Side-chain changes in a nanobody directed at an acylphosphatase

The starting design is a 119-residue nanobody that sits against a mostly helical surface of an acylphosphatase from the Cyanobacteriota/Melainabacteria group, using all three CDR loops and part of its framework. All structures and binding effects described here are computed, not measured. Numbering is sequential along each chain, rather than by an antibody scheme.

Target: MAKAILLIKGRVQGVGYRWSTREKADALGLRGWVRNLKDGSVEACALGDRAVVEALIDWCKEGPAHADVSSVEVSWADSQEAESGSELSAARFEIR

Starting design: QVQLQESGGGLVQSGGSLRLSCAASRNISSFNLIGWYRQAPGNQRELVASILKSGRTYYVDSVKGRFTISRDIAENTVYLQMNSLNPEDTAVYYCKGIILSSDGVSFYWGKGTQVTVSS

Co-folded model of the target and the binder:
């Protein structure tokens, strides 16, 4: 079980980024959330199998067809924080 | 129809080496992830190593420095080189593939190959 926080910069709002991220993350069986930030970036949290979280992060570097992603900054939580995260209580990956 | 087939398992003495192969029926560069998982009797299947579409690799701590994942795009094959094997590495090893497409996500599992490490 691994947990990552992603900060996604570029032309990433208003292009279906949150919707696409939720759809991919749900299909991957991941928990977490994605949201828009006031500075135009997108922030996401992904929790699940490490390899699967890594696959989502790699996809996030491309994003949906209309996005122009300039960077994805990744911060990993330790194993204790990942196992105790409130994201595990949600039924599916959320848009916030 | 996408298929993954493992090979290269067997019996080896402690300290020995094996190379597992995961042959794919389609271009392996189309997979967003190809990974090796293992399952010992009575345990859940656990990640061992993975390689992303970008080429980036990941290893669990218990195998770092001993195992190497690699791919050969021309052969449509992903390898797991396992060195310095010990009895705790005994398990069925599975290849997993993930493809992310515009229509969703597809998961593929091989049938597994047995690795047995004797003392």
């Amino acid at each position: 079980m691994a947990k990552a926080i992603l900060l996604i910069k570029g032309r990433v709002q208003g292009v279906g980024y949150r919707w696409s991220t939720r759809e991919k993350a749900d299909a991957l069986g991941l928990r977490g959330w994605v949201r828009n930030l006031k500075d135009g970036s997108v922030e996401a949290c992904a929790l699940g199998d490490r390899a699967v979280v890594e696959a989502l992060i790699d996809w996030c570097k491309e994003g949906p067809a209309h996005a122009d992603v300039s960077s994805v900054e990744v911060s990993w939580a330790d194993s204790q924080e990942a196992e105790s995260g409130s994201e595990l209580s949600a039924a599916r990956f959320e848009i916030r | 129809q996408v298929q993954l087939q493992e090979s290269g398992g067997g019996l080896v003495q402690s300290g020995g080496s094996l190379r597992l192969s995961c042959a794919a029926s389609r271009n392996i560069s189309s997979f967003n992830l190809i990974g090796w998982y293992r399952q010992a009797p009575g345990n859940q299947r656990e990640l061992v190593a993975s390689i992303l579409k970008s080429g980036r690799t990941y290893y669990v701590d218990s195998v770092k420095g001993r195992f190497t994942i690699s791919r050969d795009i021309a052969e449509n094959t992903v390898y797991l080189q396992m060195n310095s094997l010990n009895p705790e590495d005994t398990a069925v090893y599975y290849c997993k593939g993930i493809i992310l497409s515009s229509d969703g996500v597809s998961f593929y599992w091989g049938k597994g190959t047995q690795v047995t490490v004797s003392s």

In CDR3, Ile98, Leu100, Val105 and Phe107 gather around target Leu28. Leu33 of CDR1 rests on target Ala51 and Ala55, while CDR2 faces the charged target residues Arg50, Glu54 and Asp58. From the framework, Tyr37 hydrogen-bonds to target Asp49 and Leu47 meets target Ala51. Each variant is built on and compared with the working design, the best so far, which is initially the starting design.

The short version for Ser54Ile: likely worse binding. Ser54 of CDR2 makes two hydrogen bonds to target Asp58, one involving backbone, whereas the variant has no reliable pose. Isoleucine removes the hydroxyl and puts nonpolar bulk beside a carboxylate, which may explain the loss.

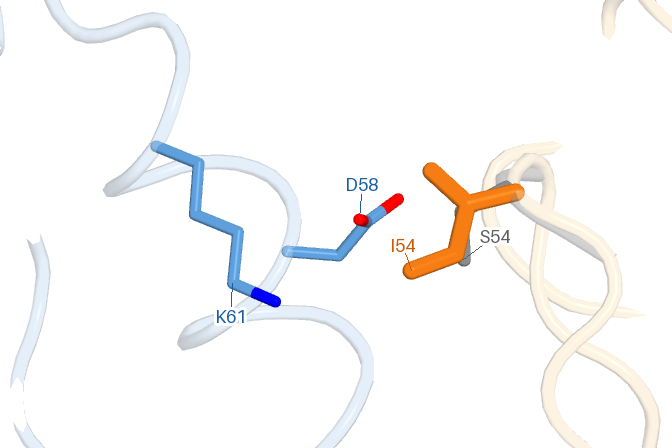
Ser54Ile near target Asp58 and Lys61, with the old side chain in gray, the new one in orange and target residues in blue. Here and below, any dashes link polar atoms that lie close in one sampled model; the text follows the consensus of the predictions, so the two can differ.

If Ser101Asp is introduced, the predicted verdict for binding is essentially no change. This CDR3 position keeps its backbone hydrogen bond to target Lys24. An acid might be expected to attract the lysine, but no salt bridge appears, and the working design retains serine.

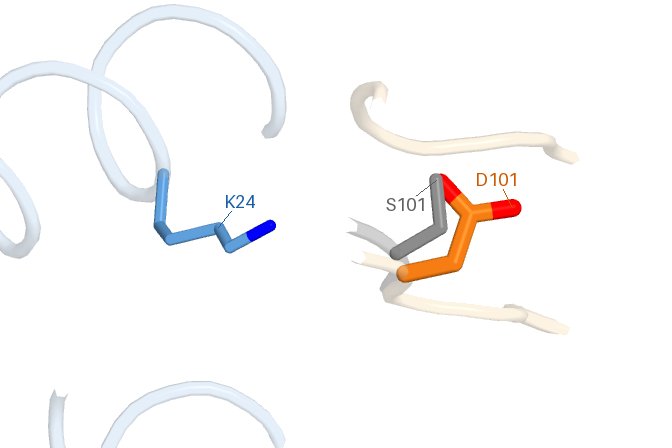
Ser101Asp beside target Lys24.

With Leu52Ile, the modelled complex seems just as tightly bound. Leu52 of CDR2 lies against target Glu54, Ala55 and Asp58; isoleucine keeps only Glu54. Ser54 loses its hydrogen bonds and Leu33 leaves target Ala55, but Asn32 now bonds to target Asp58 and Ile98 reaches target Val52 and Ala55. These shifts apparently cancel, and leucine stays.

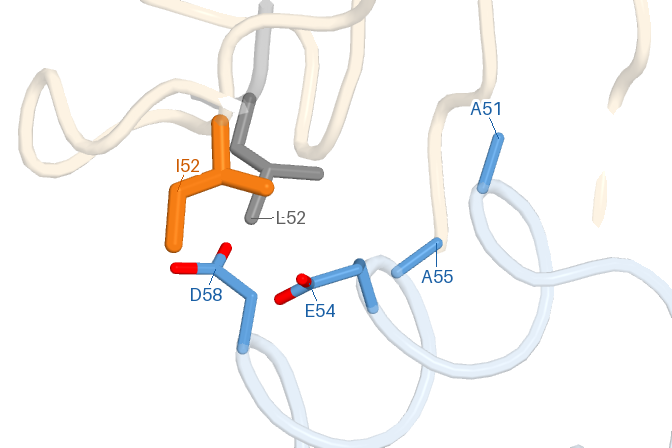
Leu52Ile among target Ala51, Glu54, Ala55 and Asp58.

The predicted consequence of Leu52Met is weakened binding. Leucine's packing along the target helix gives way to an uncertain pose. Methionine is also hydrophobic, but longer and more flexible, so this site may prefer the compact branching that leucine and isoleucine share.

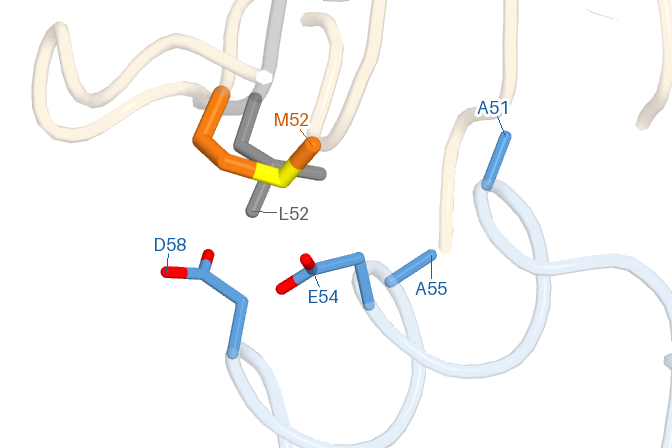
Leu52Met among target Ala51, Glu54, Ala55 and Asp58.

For Ser50Asp + Ser54Lys, the short version is a prediction of much worse binding. In CDR2, Ser50 originally grazes target Ala51 and Ser54 bonds to target Asp58; the variant cannot be placed with confidence. Burying an acid near the alanine or bringing a lysine toward target Lys61 could each be costly, and their effects cannot be separated.

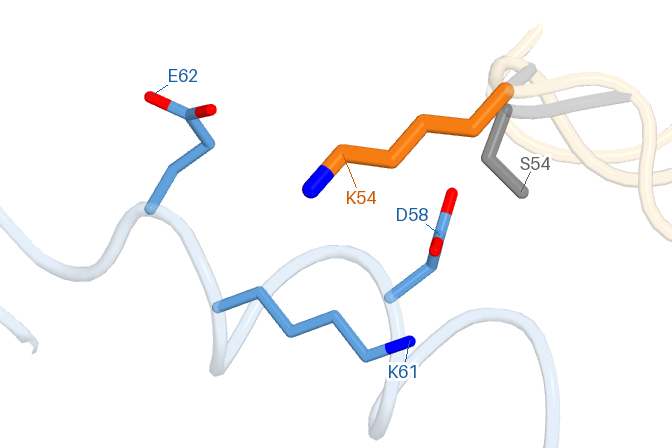
Ser54Lys, with the variant laid onto the earlier design's pose, near target Asp58, Lys61 and Glu62.

If Leu52Phe is introduced, binding is expected to be impaired. No dependable pose remains to replace leucine's contacts with target Glu54, Ala55 and Asp58. The rigid ring may be too large here, consistent with shape mattering more than hydrophobicity alone.

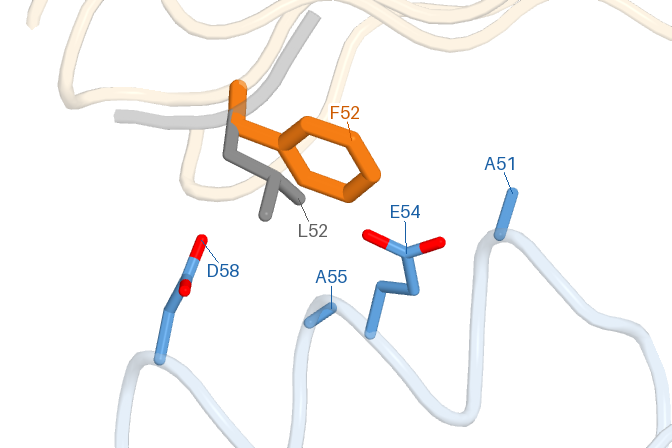
Leu52Phe among target Ala51, Glu54, Ala55 and Asp58.

With Leu33His, the modelled complex seems more loosely bound. Leu33 covers target Ala51 and Ala55, while the histidine variant has no well-defined placement. Alanine methyl groups offer nothing to a polar ring's nitrogens, a plausible source of the penalty.

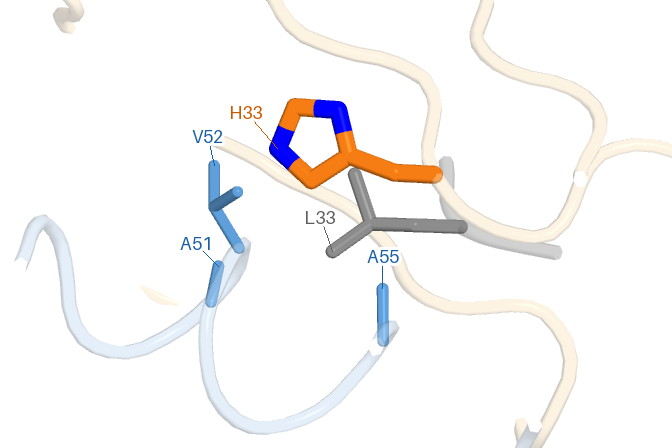
Leu33His facing target Ala51, Val52 and Ala55.

The computed consequence of Val105Leu is greatly weakened binding. Val105 of CDR3 fits against target Ala27 and Leu28, and the leucine variant yields no trustworthy pose. The extra carbon may crowd this contact, or losing valine's beta branch may alter the loop.

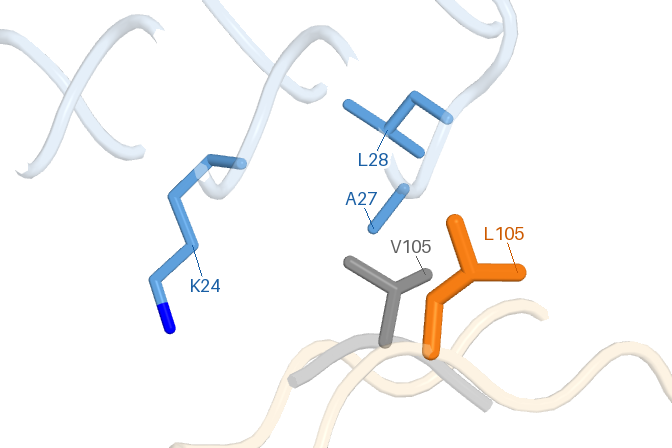
Val105Leu near target Lys24, Ala27 and Leu28.

The short version for Leu33Ile + Tyr58Leu: likely much worse binding. Beforehand, Leu33 covers the two target alanines and Tyr58 of CDR2 leans on target Arg50; afterward the pose is unresolved. Both new residues are hydrophobic, suggesting a problem of shape, but this variant cannot show which is responsible.

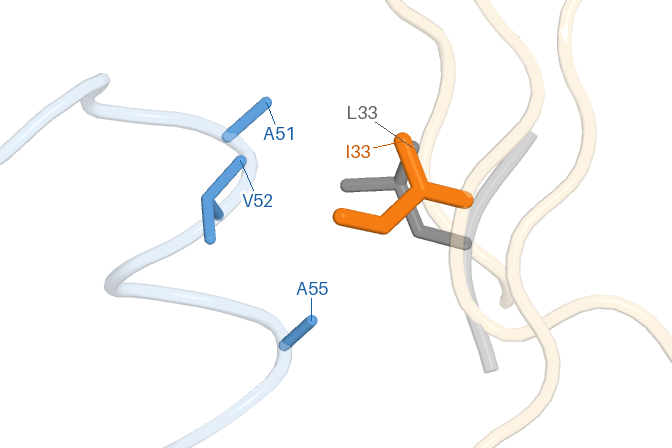
Leu33Ile facing target Ala51, Val52 and Ala55.

If Leu100Ile is introduced, the predicted verdict is improvement. Leucine contacts target Leu28 and Trp59. Isoleucine keeps Trp59 and trades Leu28 for target Lys24 and Ala55, bridging two helical segments. This broader fit seems to outweigh the loss of a backbone hydrogen bond at Ser54, and the variant becomes the working design.

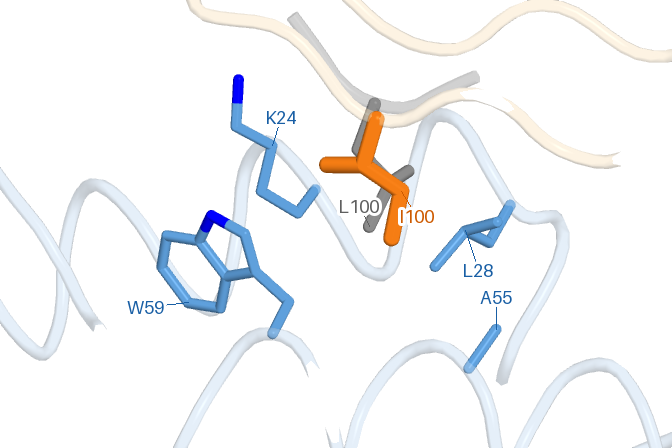
Leu100Ile among target Lys24, Leu28, Ala55 and Trp59.

With Tyr58Leu, the modelled complex seems about as tightly bound. Leucine preserves the packing on target Arg50 and adds target Ala51 and Glu54, while Leu52 picks up target Ala55 and Val105 target Lys24. The extra contacts bring no clear benefit, so tyrosine stays. This tolerance points to Leu33Ile, or the combination, in the earlier pair, although the working design has since changed.

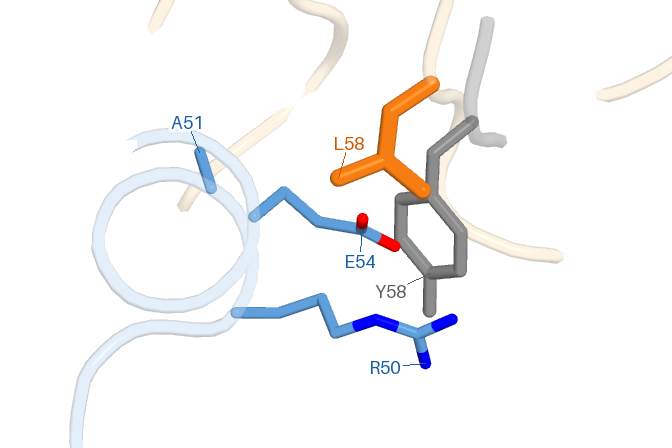
Tyr58Leu near target Arg50, Ala51 and Glu54.

The expected consequence of Ser101Thr is preserved binding. The backbone hydrogen bond to target Lys24 persists, Ser102 gains one too, and Leu33 loses target Ala55. As with aspartate, the side chain seems to matter little, and the working design is unchanged.

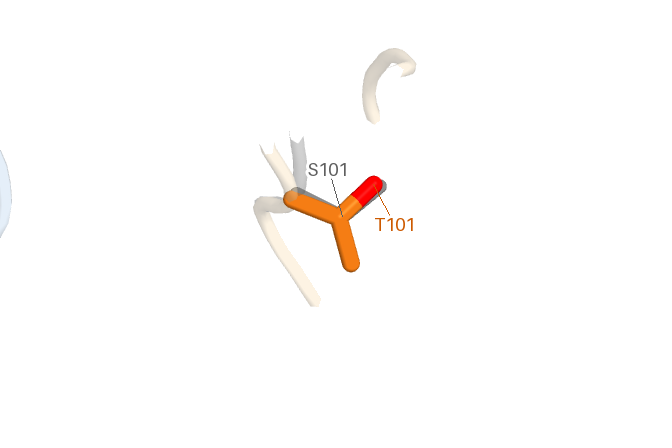
Ser101Thr, with no target residue close enough to be drawn.

For Lys53His + Phe107Tyr, the short version is likely worse binding. Position 53 of CDR2 only brushes target Asp58 with either residue. Tyr107 still packs against target Leu28 and adds a hydrogen bond to its backbone. Elsewhere, Asn32 bonds to target Asp58, Ile98 replaces Leu33 on target Ala55, and Leu52 loses target Asp58. The contacts do not clearly explain the decline, and neither change can be singled out.

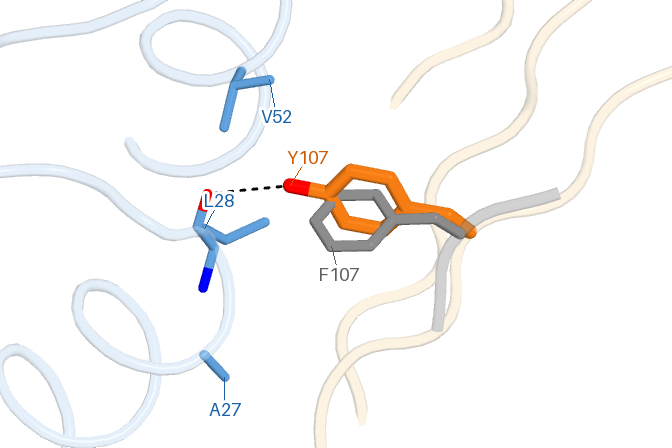
Phe107Tyr near target Ala27, Leu28 and Val52.

If Ser102Phe is introduced, binding is predicted to stay about the same. This CDR3 position goes from marginal contact with target Lys24 to a backbone hydrogen bond. The ring finds no packing partner on the target, which may be why nothing is gained, and serine is kept.

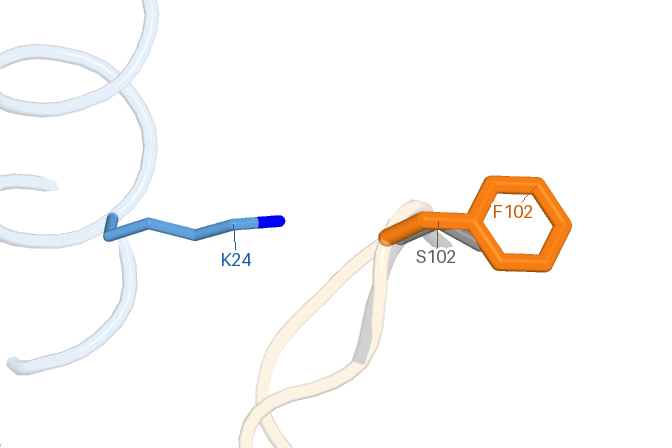
Ser102Phe beside target Lys24.

With Asn32Thr, the modelled complex seems much more tightly bound. Asn32 of CDR1 hardly reaches target Asp58, whereas threonine settles against both that residue and target Ala55. Ile98 takes over Leu33's contact with Ala55, and Ile100 gains target Leu28. The small, branched side chain probably fits the helix surface more closely, letting CDR3 seat better. This becomes the working design.

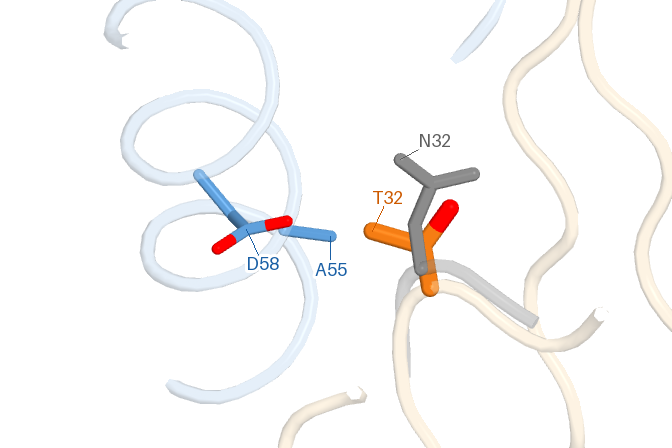
Asn32Thr against target Ala55 and Asp58.

The predicted consequence of Lys53Arg + Ser101Thr is strengthened binding. Lys53 has no lasting contact with the target, but arginine forms a salt bridge with target Asp58, a pairing suited to its long reach and flat guanidinium group. Thr101 keeps the backbone bond to target Lys24. Because Ser101Thr alone is neutral in an earlier working design, arginine is the likelier contributor, though it is not tested alone. Both changes are carried forward.

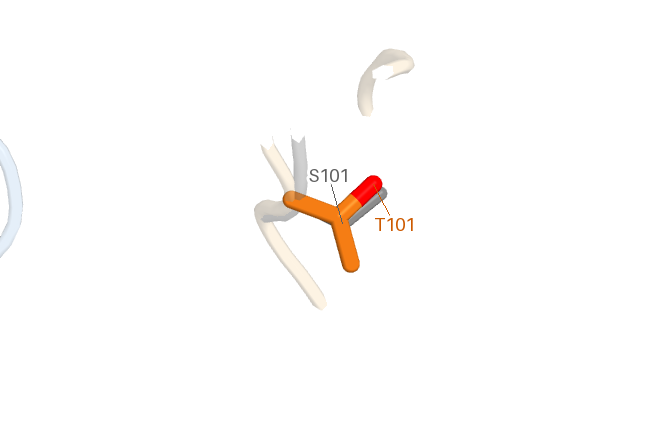
Ser101Thr from this pair, with no target residue near enough to be shown.

The short version for Tyr58Gln: likely much worse binding. Glutamine replaces tyrosine's packing against target Arg50 with a hydrogen bond to it. Since leucine is tolerated here, nonpolar contact with the arginine seems to be worth more than this polar link. Tyrosine stays.

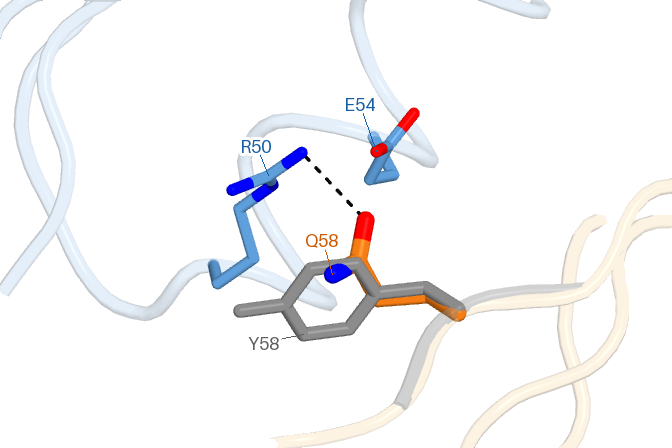
Tyr58Gln near target Arg50 and Glu54.

The best design overall carries Asn32Thr + Lys53Arg + Leu100Ile + Ser101Thr. It is predicted to bind far better than the starting design, and its interface is modelled with confidence.

Final design: QVQLQESGGGLVQSGGSLRLSCAASRNISSFTLIGWYRQAPGNQRELVASILRSGRTYYVDSVKGRFTISRDIAENTVYLQMNSLNPEDTAVYYCKGIIITSDGVSFYWGKGTQVTVSS

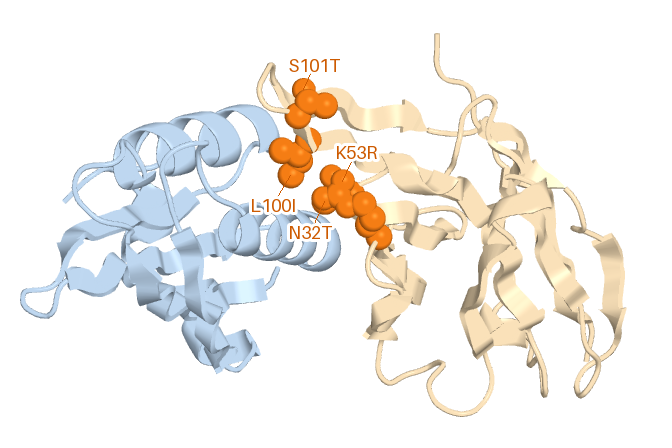
The final complex, with the target in pale blue, the binder in pale orange and the side chains that differ from the start as orange spheres.

For this target, the predictions favor closely fitted nonpolar side chains over the patch formed by its Ala27, Leu28, Ala51, Val52, Ala55 and Trp59. On the binder, that means a small branched threonine at 32, leucine at 33, isoleucine at 100 and valine at 105, supported by Ile98 and Phe107. Position 52 accepts leucine or isoleucine, and position 58 accepts tyrosine or leucine against target Arg50.

Around this patch, the favored design meets the target's acids with polar partners: Arg53 for target Asp58, Arg56 for target Glu54 despite the nearby like charge of target Lys61, and Tyr37 for target Asp49. Positions 101 and 102 hold target Lys24 through backbone hydrogen bonds and tolerate the side chains tried.

The predictions argue against methionine or phenylalanine at binder position 52, leucine at 105, isoleucine in place of the small serine at 54, and polar replacements such as histidine at 33 or glutamine at 58. The pairs Ser50Asp + Ser54Lys, Leu33Ile + Tyr58Leu and Lys53His + Phe107Tyr are also disfavored. An added hydrogen bond does not by itself improve predicted binding, and side chains as similar as leucine and isoleucine can fit quite differently.